Researcher: The target is bacterial small ribosomal subunit protein uS8: MSIDTIGNFLTIIRNGVMISKRDVSMPYSKIKHEIAQILKDEGFIKDVIVEEDKNNKSFKRLKLFLKYASGESVIHEITRISTPGCRVYESVSKVKPVIGGLGITILTTSKGLMTNKQAKKLAVGGEIICTVW

The starting nanobody, numbered sequentially along its chain, is: QLQLQESGPGLVKPSETLSLTCTVSGGSISGSRVFWGWIRQPPGKGLEWIGHIFDSGKTRYNPSLENRVTISVDTSKNQFSLKLSSVTAADTAVYYCARTVIDRRWGPYLDVRGQGTLVTVSS

Structure prediction before any mutation:
């Protein structure tokens, strides 16, 4: 399938913060949950929960609580880097070090989904999923 | 060439407010796609981000500190400042002011940092 489900997920978040929504919701997937957990751990969103559909317990939804400070979104920018039509990979030698809280790059690597800080520490490169700052 | 210099008291009593100023020279504090901020390094530990501010006044603070931190900008003096309230011995560190710029693939990174100033919290 050529649909960019990660791109759609990030767009839902971007649109939500642009109109100051309290939360956003989308169909669950493991990679979306992992990305959202990274966003929470890095202070970009307030929380993430998994909800079951009341009428069909086979279906799950992911709900992200968006974070604001002084009336403005904590997320300044989310940029999708690698897409199904144009994949972007980088070696570990090109991973820039980052001080937590300035912003992050999220990668998929042979050792899993992680931030640029974790990728540098584990000496792995990978596909650049997105940047958030 | 842009330079950053920290100034302020090197000794602060517990429960008081730590106050530092960063003076920017060789360039303007006003600009787009840059952040002005503070980081610190406690003795024997790695660097810890405190927070940053755009020239628009938008701020972002480390969640572990956000209740105690205020960062502000004075464009007329080409300065920005840090206030950290209710300090304890755990706030003893070398404090650095810094400029952060946006890389098109990797996002924000520090491109200029001050020399650092040691602030000790002690009775």
């Amino acid at each position: 399938m050529s649909i960019d489900t990660i791109g759609n997920f990030l767009t839902i978040i971007r649109n939500g913060v642009m109109i100051s929504k309290r939360d956003v919701s989308m169909p669950y997937s493991k990679i979306k949950h992992e990305i959202a957990q990274i966003l929470k751990d890095e202070g970009f969103i307030k929380d993430v929960i998994v909800e079951e559909d009341k009428n069909n317990k086979s279906f799950k939804r992911l709900k992200l609580f968006l974070k604001y400070a002084s009336g403005e979104s904590v997320i300044h920018e989310i940029t999708r880097i690698s897409t199904p039509g144009c994949r972007v990979y980088e070696s570990v030698s090109k991973v820039k070090p980052v001080i937590g809280g300035l912003g992050i790059t999220i990668l998929t690597t042979s050792k899993g989904l992680m931030t640029n800080k974790q990728a540098k520490k584990l000496a792995v490169g990978g596909e650049i999923i997105c940047t958030v700052w | 060439q842009l330079q950053l210099q920290e100034s302020g008291p090197g000794l602060v009593k517990p429960s008081e407010t730590l106050s530092l100023t960063c003076t920017v020279s060789g360039g303007s504090i006003s600009g787009s796609r840059v952040f002005w901020g503070w980081i610190r390094q406690p003795p024997g530990k790695g660097l810890e981000w405190i927070g940053h501010i755009f020239d628009s006044g938008k701020t972002r603070y480390n969640p572990s500190l956000e209740n105690r931190v205020t960062i502000s900008v004075d464009t007329s003096k080409n300065q920005f400042s840090l206030k950290l309230s209710s300090v304890t011995a755990a706030d003893t560190a070398v404090y650095y002011c810094a400029r952060t710029v946006i890389d098109r693939r990797w996002g924000p990174y520090l491109d200029v940092r001050g020399q650092g100033t040691l602030v000790t919290v002690s009775s």

Modeller: All structures and outcomes here are computed predictions, untested by experiment.

Researcher: The first trial makes F35Y, R60K and G107A. Binder Phe35 rests on target Trp133, binder Arg60 hydrogen-bonds to the backbone of target Val74, and binder Gly107 grazes target Thr131 and Trp133. Can this variant out-bind the starting design?

Modeller: No, it is predicted to fall short, so the start remains the current lead. No reliable pose emerges. Lysine may miss arginine's backbone bond, but any of the swaps could be responsible.

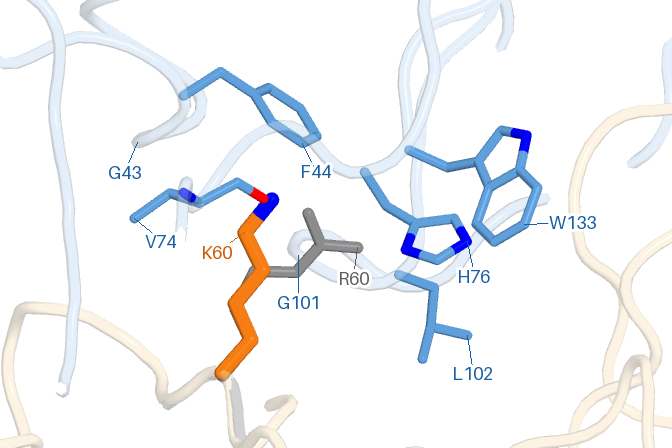
R60K overlaid on the starting pose, with the old side chain gray, the new one orange, and target residues including Val74, His76 and Trp133 blue. Here and below, any dashes link polar atoms that lie close in one sampled model; the text goes by what most predictions agree on, which may be fewer bonds.

Researcher: Consider R60S, R105K and P108S. Besides Arg60's backbone bond, these involve binder Arg105, which meets target Val88 and salt-bridges to Glu90, and binder Pro108, against target Leu102, Gly103 and Trp133. Should they go into affinity maturation?

Modeller: No; they are predicted to undermine binding. The new contacts are uncertain, though small, polar serine plausibly replaces neither arginine's reach nor proline's nonpolar ring.

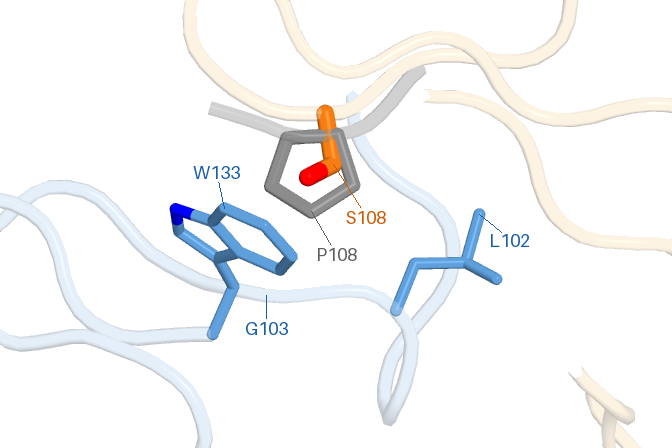
P108S overlaid on the earlier pose, beside target Leu102, Gly103 and Trp133.

Researcher: Take R33I, W106Y and Y109S. Binder Arg33 pairs with target Glu77, and binder Tyr109 brushes target Lys96. Binder Trp106, in CDR3, nestles among target Glu90, Lys94, Val95, Lys96, Thr105, Asn116 and Ile128, hydrogen-bonding to Lys94's backbone. Is binding better or worse?

Modeller: Worse, by prediction, with no dependable pose. Tyrosine may fill tryptophan's site incompletely, and isoleucine cannot keep the salt bridge.

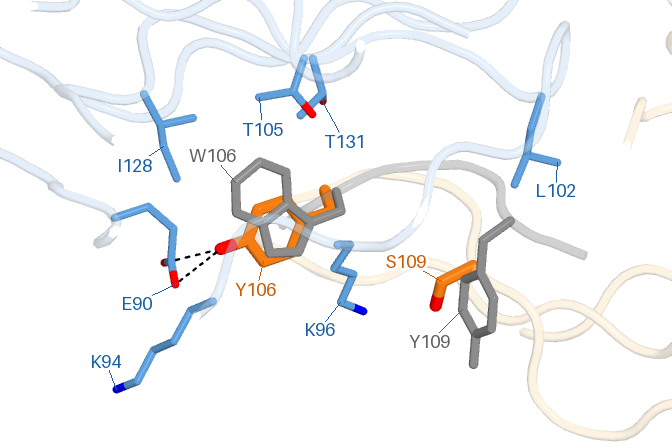
W106Y and Y109S near target Glu90, Lys94, Lys96 and Ile128.

Researcher: With F35W, K58R and R104L, binder Phe35 starts on target Trp133, binder Lys58 touches target Glu72 and hydrogen-bonds to His76, and binder Arg104 skims target Ile81. Can this variant out-bind the current lead?

Modeller: No, its predicted binding falls short, and its placement is unclear. Tryptophan might crowd target Trp133, but that swap is not isolated.

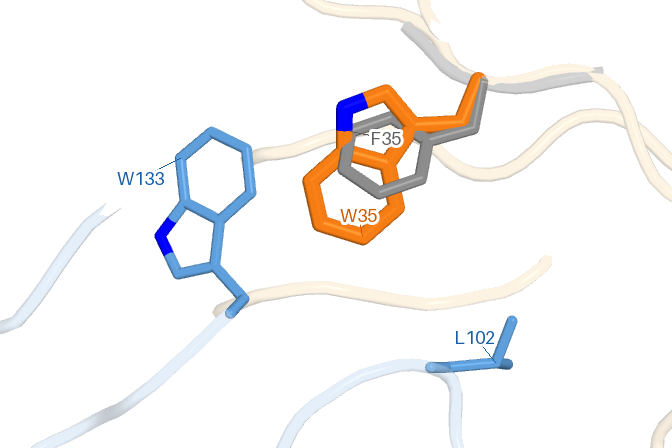
F35W overlaid on the earlier pose, beside target Leu102 and Trp133.

Researcher: I102F and W106R alter CDR3, where binder Ile102 leans on target Trp133 and binder Trp106 lies among target Val95, Lys96 and Ile128. Should they enter affinity maturation?

Modeller: No; they are expected to weaken binding. Without a trustworthy pose, I can only infer that flexible, charged arginine is a poor substitute for a broad aromatic ring.

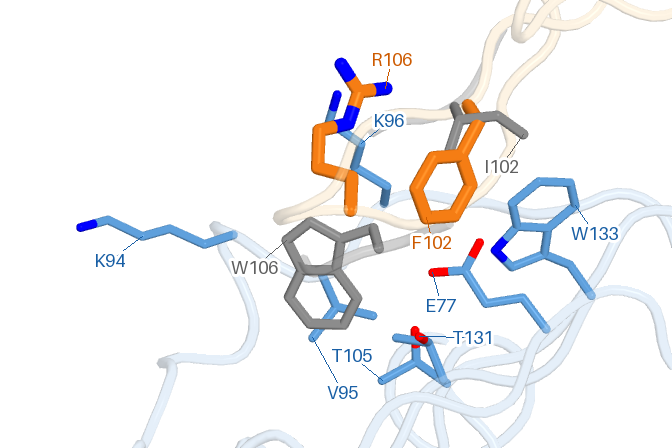
W106R and I102F overlaid on the earlier pose, near target Val95, Lys96 and Trp133.

Researcher: R60S, P108R and L110Y replace the binder's contacts with target Val74, the Leu102–Trp133 patch and Ile99, respectively. Tell me whether they leave binding better or worse than the current lead's.

Modeller: Worse, as modelled, and the contacts cannot be assigned. Serine may lose the backbone bond, while arginine would bring bulk and charge to a largely nonpolar patch.

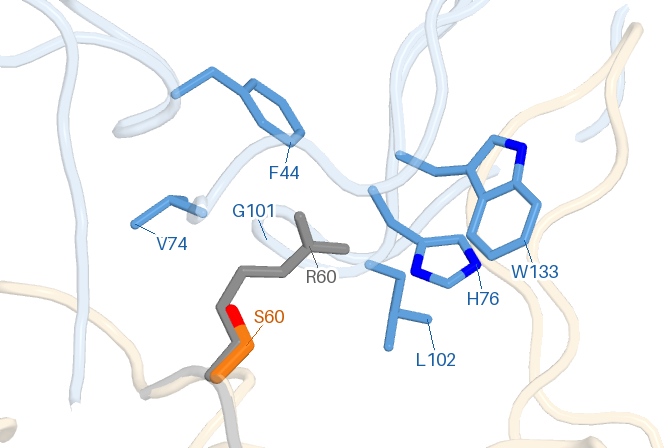
R60S overlaid on the earlier pose, near target Val74, His76 and Trp133.

Researcher: K58I and R60Y change the binder's CDR2, where the lysine meets target Glu72 and His76 and the arginine reaches target Val74. Can this pair out-bind the current lead?

Modeller: No, it falls short in the predictions and has no convincing pose. Both swaps remove positive charge near the target's acidic Glu72, which may matter.

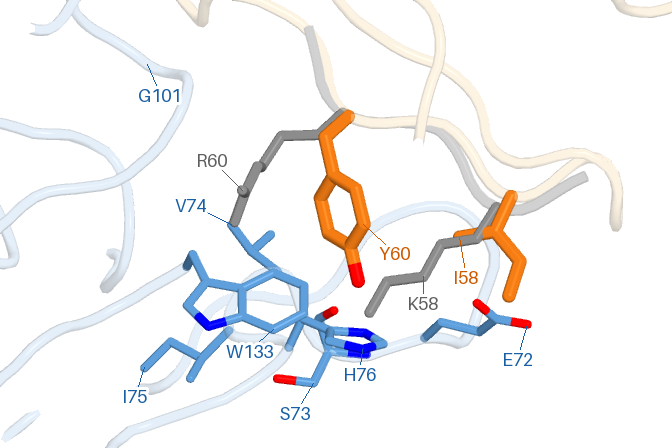
R60Y and K58I overlaid on the earlier pose, near target Glu72, Val74 and His76.

Researcher: Consider K58R, R105N and Y109V. Binder Lys58 contacts target Glu72 and His76, binder Arg105 contacts target Val88 and Glu90, and binder Tyr109 grazes target Lys96. Should these go into affinity maturation?

Modeller: Yes; they are predicted to boost binding, and all carry forward into the current lead. Binder Arg58 keeps lysine's contacts and adds a salt bridge to target Glu72. Binder Asn105 gives up arginine's packing and salt bridge to lie against target Ile128, while binder Val109 still only grazes target Lys96. Arg58's longer reach may explain the gain, though K58R also appears in an earlier losing combination and cannot take sole credit.

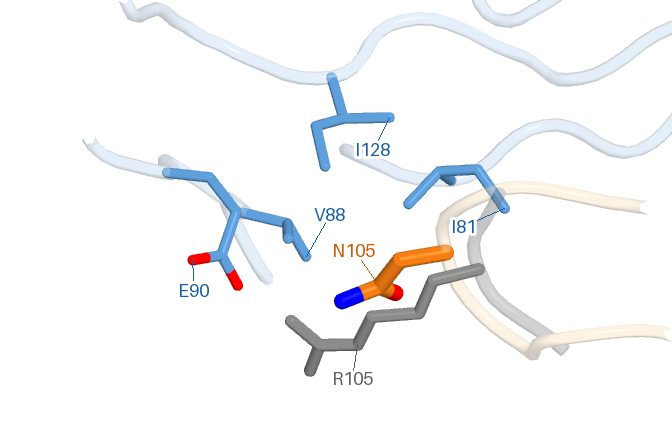
R105N among target Ile81, Val88, Glu90 and Ile128.

Researcher: F35Y and T100Q affect binder Phe35 in CDR1, on target Trp133, and binder Thr100 in CDR3, just reaching target Leu102. Is binding better or worse?

Modeller: Better, by prediction, so both join the current lead. Binder Tyr35 stays on target Trp133, and binder Gln100 scarcely meets target Leu102. Elsewhere, framework Leu47 and Trp49 gain backbone-to-backbone hydrogen bonds with target Gly100, and binder Arg60 settles against target His76. Binder Arg33 loses its salt bridge, and binder Trp49 its packing with target Ile99 and Gly100. The swapped residues' own contacts don't explain the gain; the nanobody may sit a little differently.

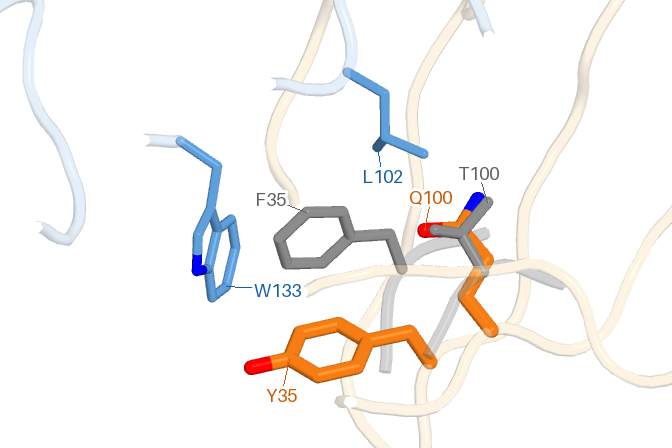
F35Y and T100Q beside target Leu102 and Trp133.

Researcher: Take Q100W and P108F. Binder Gln100 brushes target Leu102, and binder Pro108 rests on target Leu102 and Trp133. Can this variant out-bind the current lead?

Modeller: No, it is predicted to fall far short, with no reliable placement. Two large rings may overcrowd the surface around target Leu102.

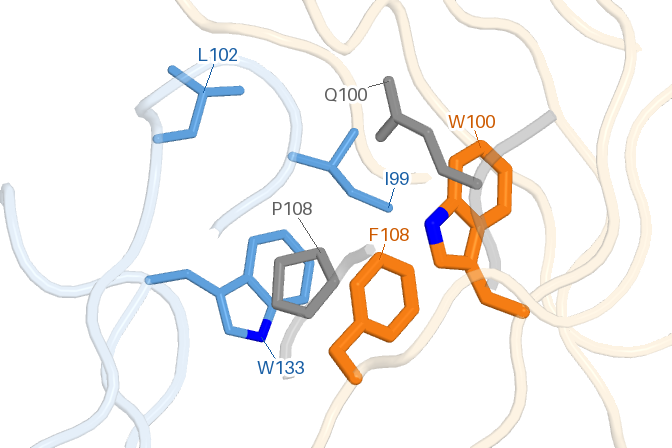
P108F and Q100W near target Ile99, Leu102 and Trp133.

Researcher: R104W and W106H replace binder Arg104, which skims target Ile81, and binder Trp106, now against target Glu90, Val95, Lys96, Thr105 and Ile128. Should they enter affinity maturation?

Modeller: No; predicted binding suffers greatly. The pose is unresolved, but histidine is smaller and more polar than tryptophan and probably covers less of that site.

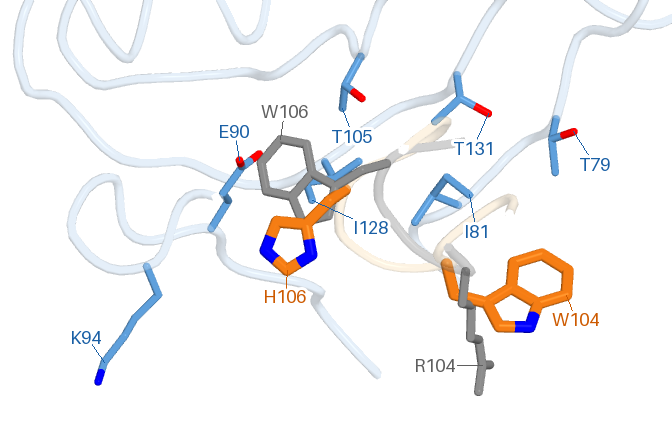
W106H and R104W near target Ile81, Glu90, Thr105 and Ile128.

Researcher: With Q100R, I102L and V109E, binder Ile102 starts on target Trp133, while binder Gln100 and Val109 lightly touch target Leu102 and Lys96, respectively. Better or worse than the current lead?

Modeller: Far worse, as computed, with no dependable contacts to explain why. The new charges may be poorly accommodated, or leucine's different branching may spoil the fit.

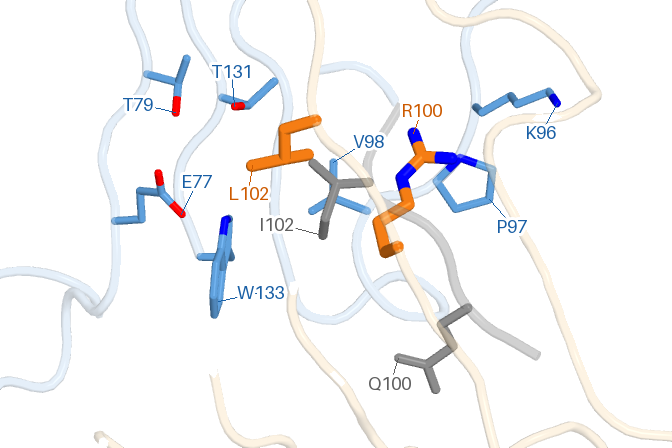
I102L and Q100R near target Lys96, Thr131 and Trp133.

Researcher: Y35M and R60A change binder Tyr35, on target Trp133, and binder Arg60, against target His76 and Trp133. Can this variant out-bind the current lead?

Modeller: No, its modelled binding falls far short. Binder Met35 still meets target Trp133, but binder Ala60 makes no lasting contact. Binder Phe54 gains packing with target Trp133, and binder Arg58 a hydrogen bond to target His76, apparently without compensating. Losing the long arginine is a likely cause, though losing the aromatic ring may contribute.

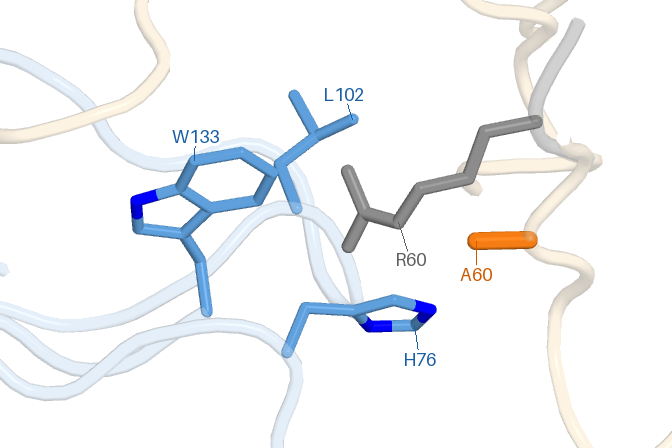
R60A beside target His76, Leu102 and Trp133.

Researcher: Consider N105S, V109Y and L110D. In the current lead, binder Asn105 hydrogen-bonds to target Glu90 and touches Ile128, binder Val109 grazes target Lys96, and binder Leu110 lies on target Ile99. Should these go into affinity maturation?

Modeller: Yes; they are expected to strengthen binding, and all join the current lead. Binder Ser105 keeps asparagine's contacts, adds packing with target Glu90, and hydrogen-bonds through its backbone to target Thr105. The restored binder Tyr109 lies against target Lys96, and binder Asp110 still meets target Ile99. Binder Ile39, Pro63 and Gln100 also gain packing with target Ile99, Val74 and Leu102, respectively. Compact serine may let the loop sit closer, while tyrosine offers lysine a broad face. Their shares cannot be separated, and the contacts suggest no benefit from aspartate itself.

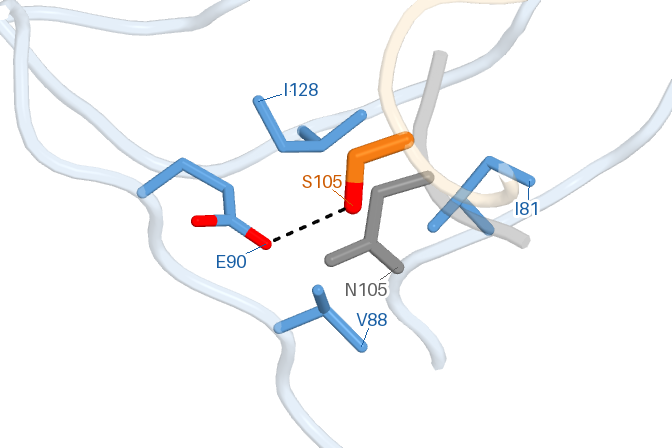
N105S among target Ile81, Val88, Glu90 and Ile128.

Researcher: Take Q100M, W106K and P108L. Binder Gln100 touches target Leu102, binder Pro108 touches target Leu102 and Trp133, and binder Trp106 fills its site, now including target Leu107. Is binding better or worse?

Modeller: Far worse, the predictions say, and no credible pose emerges. Slender lysine probably cannot reproduce tryptophan's packing, and leucine would loosen a backbone that proline constrains.

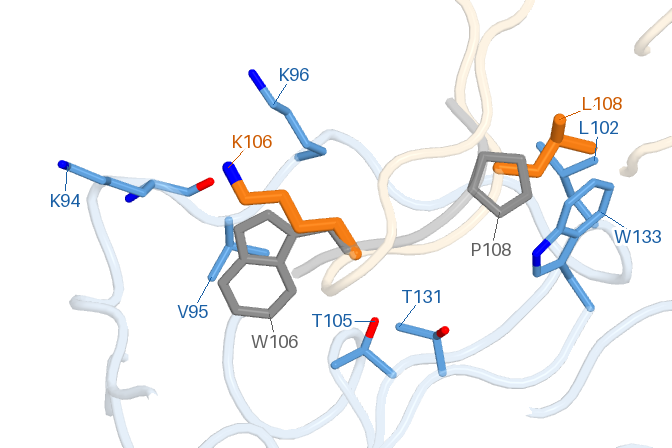
W106K and P108L overlaid on the earlier pose, near target Lys94, Lys96, Leu102 and Trp133.

Researcher: I102Y, D103L and W106R replace binder Ile102 on target Trp133, binder Asp103 on target Lys96, and binder Trp106 in its site around target Val95. Can this variant out-bind the current lead?

Modeller: No, it is predicted to fall far short, and its contacts are uncertain. Removing an acid and adding arginine near target Lys94 and Lys96 may add repulsion to the loss of aromatic packing.

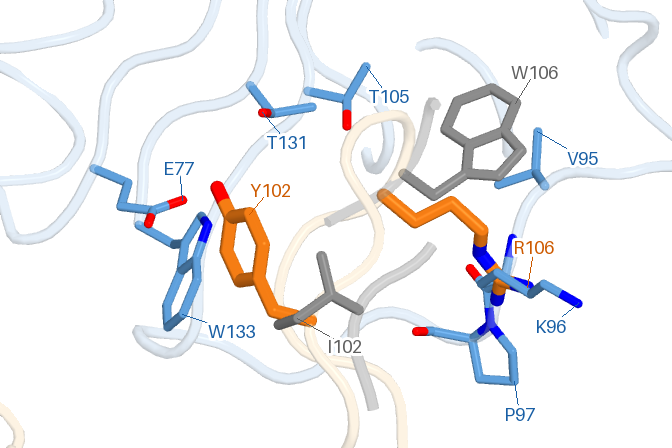
W106R and I102Y overlaid on the earlier pose, near target Val95, Lys96 and Trp133.

Researcher: Which design is best overall?

Modeller: The current lead, with net swaps F35Y, K58R, T100Q, R105S and L110D. It is predicted to bind far better than the start, with moderate confidence in its interface: QLQLQESGPGLVKPSETLSLTCTVSGGSISGSRVYWGWIRQPPGKGLEWIGHIFDSGRTRYNPSLENRVTISVDTSKNQFSLKLSSVTAADTAVYYCARQVIDRSWGPYDDVRGQGTLVTVSS

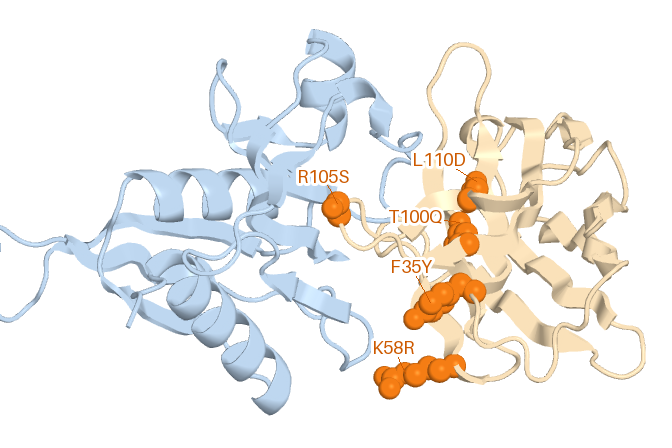
The final complex, with the target pale blue, the binder pale orange, and side chains that differ from the start as orange spheres.

Researcher: What does this target want from a binder?

Modeller: The predictions favor tryptophan at binder position 106, spread across target Val95, Lys96, Leu107 and Ile128 and hydrogen-bonded to target Lys94 and Thr105. Nearby, they favor a small polar residue at binder 105 facing target Glu90, with binder Asp103 and Tyr109 against target Lys96.

Target Trp133 is covered by the binder's aromatic Tyr35, branched Ile102, compact Pro108 and long Arg60. Binder Arg58 supplies positive charge for target Glu72. The framework contributes too, with binder Ile39, Leu47 and Trp49 offering nonpolar packing along target Ile99 to Leu102, and the latter pair bonding to target Gly100's backbone.

The predictions disfavor replacing binder Trp106, Arg60, Pro108 or Ile102, since every variant that does so fares worse. Because swaps always come in groups, these preferences are inferences from combinations.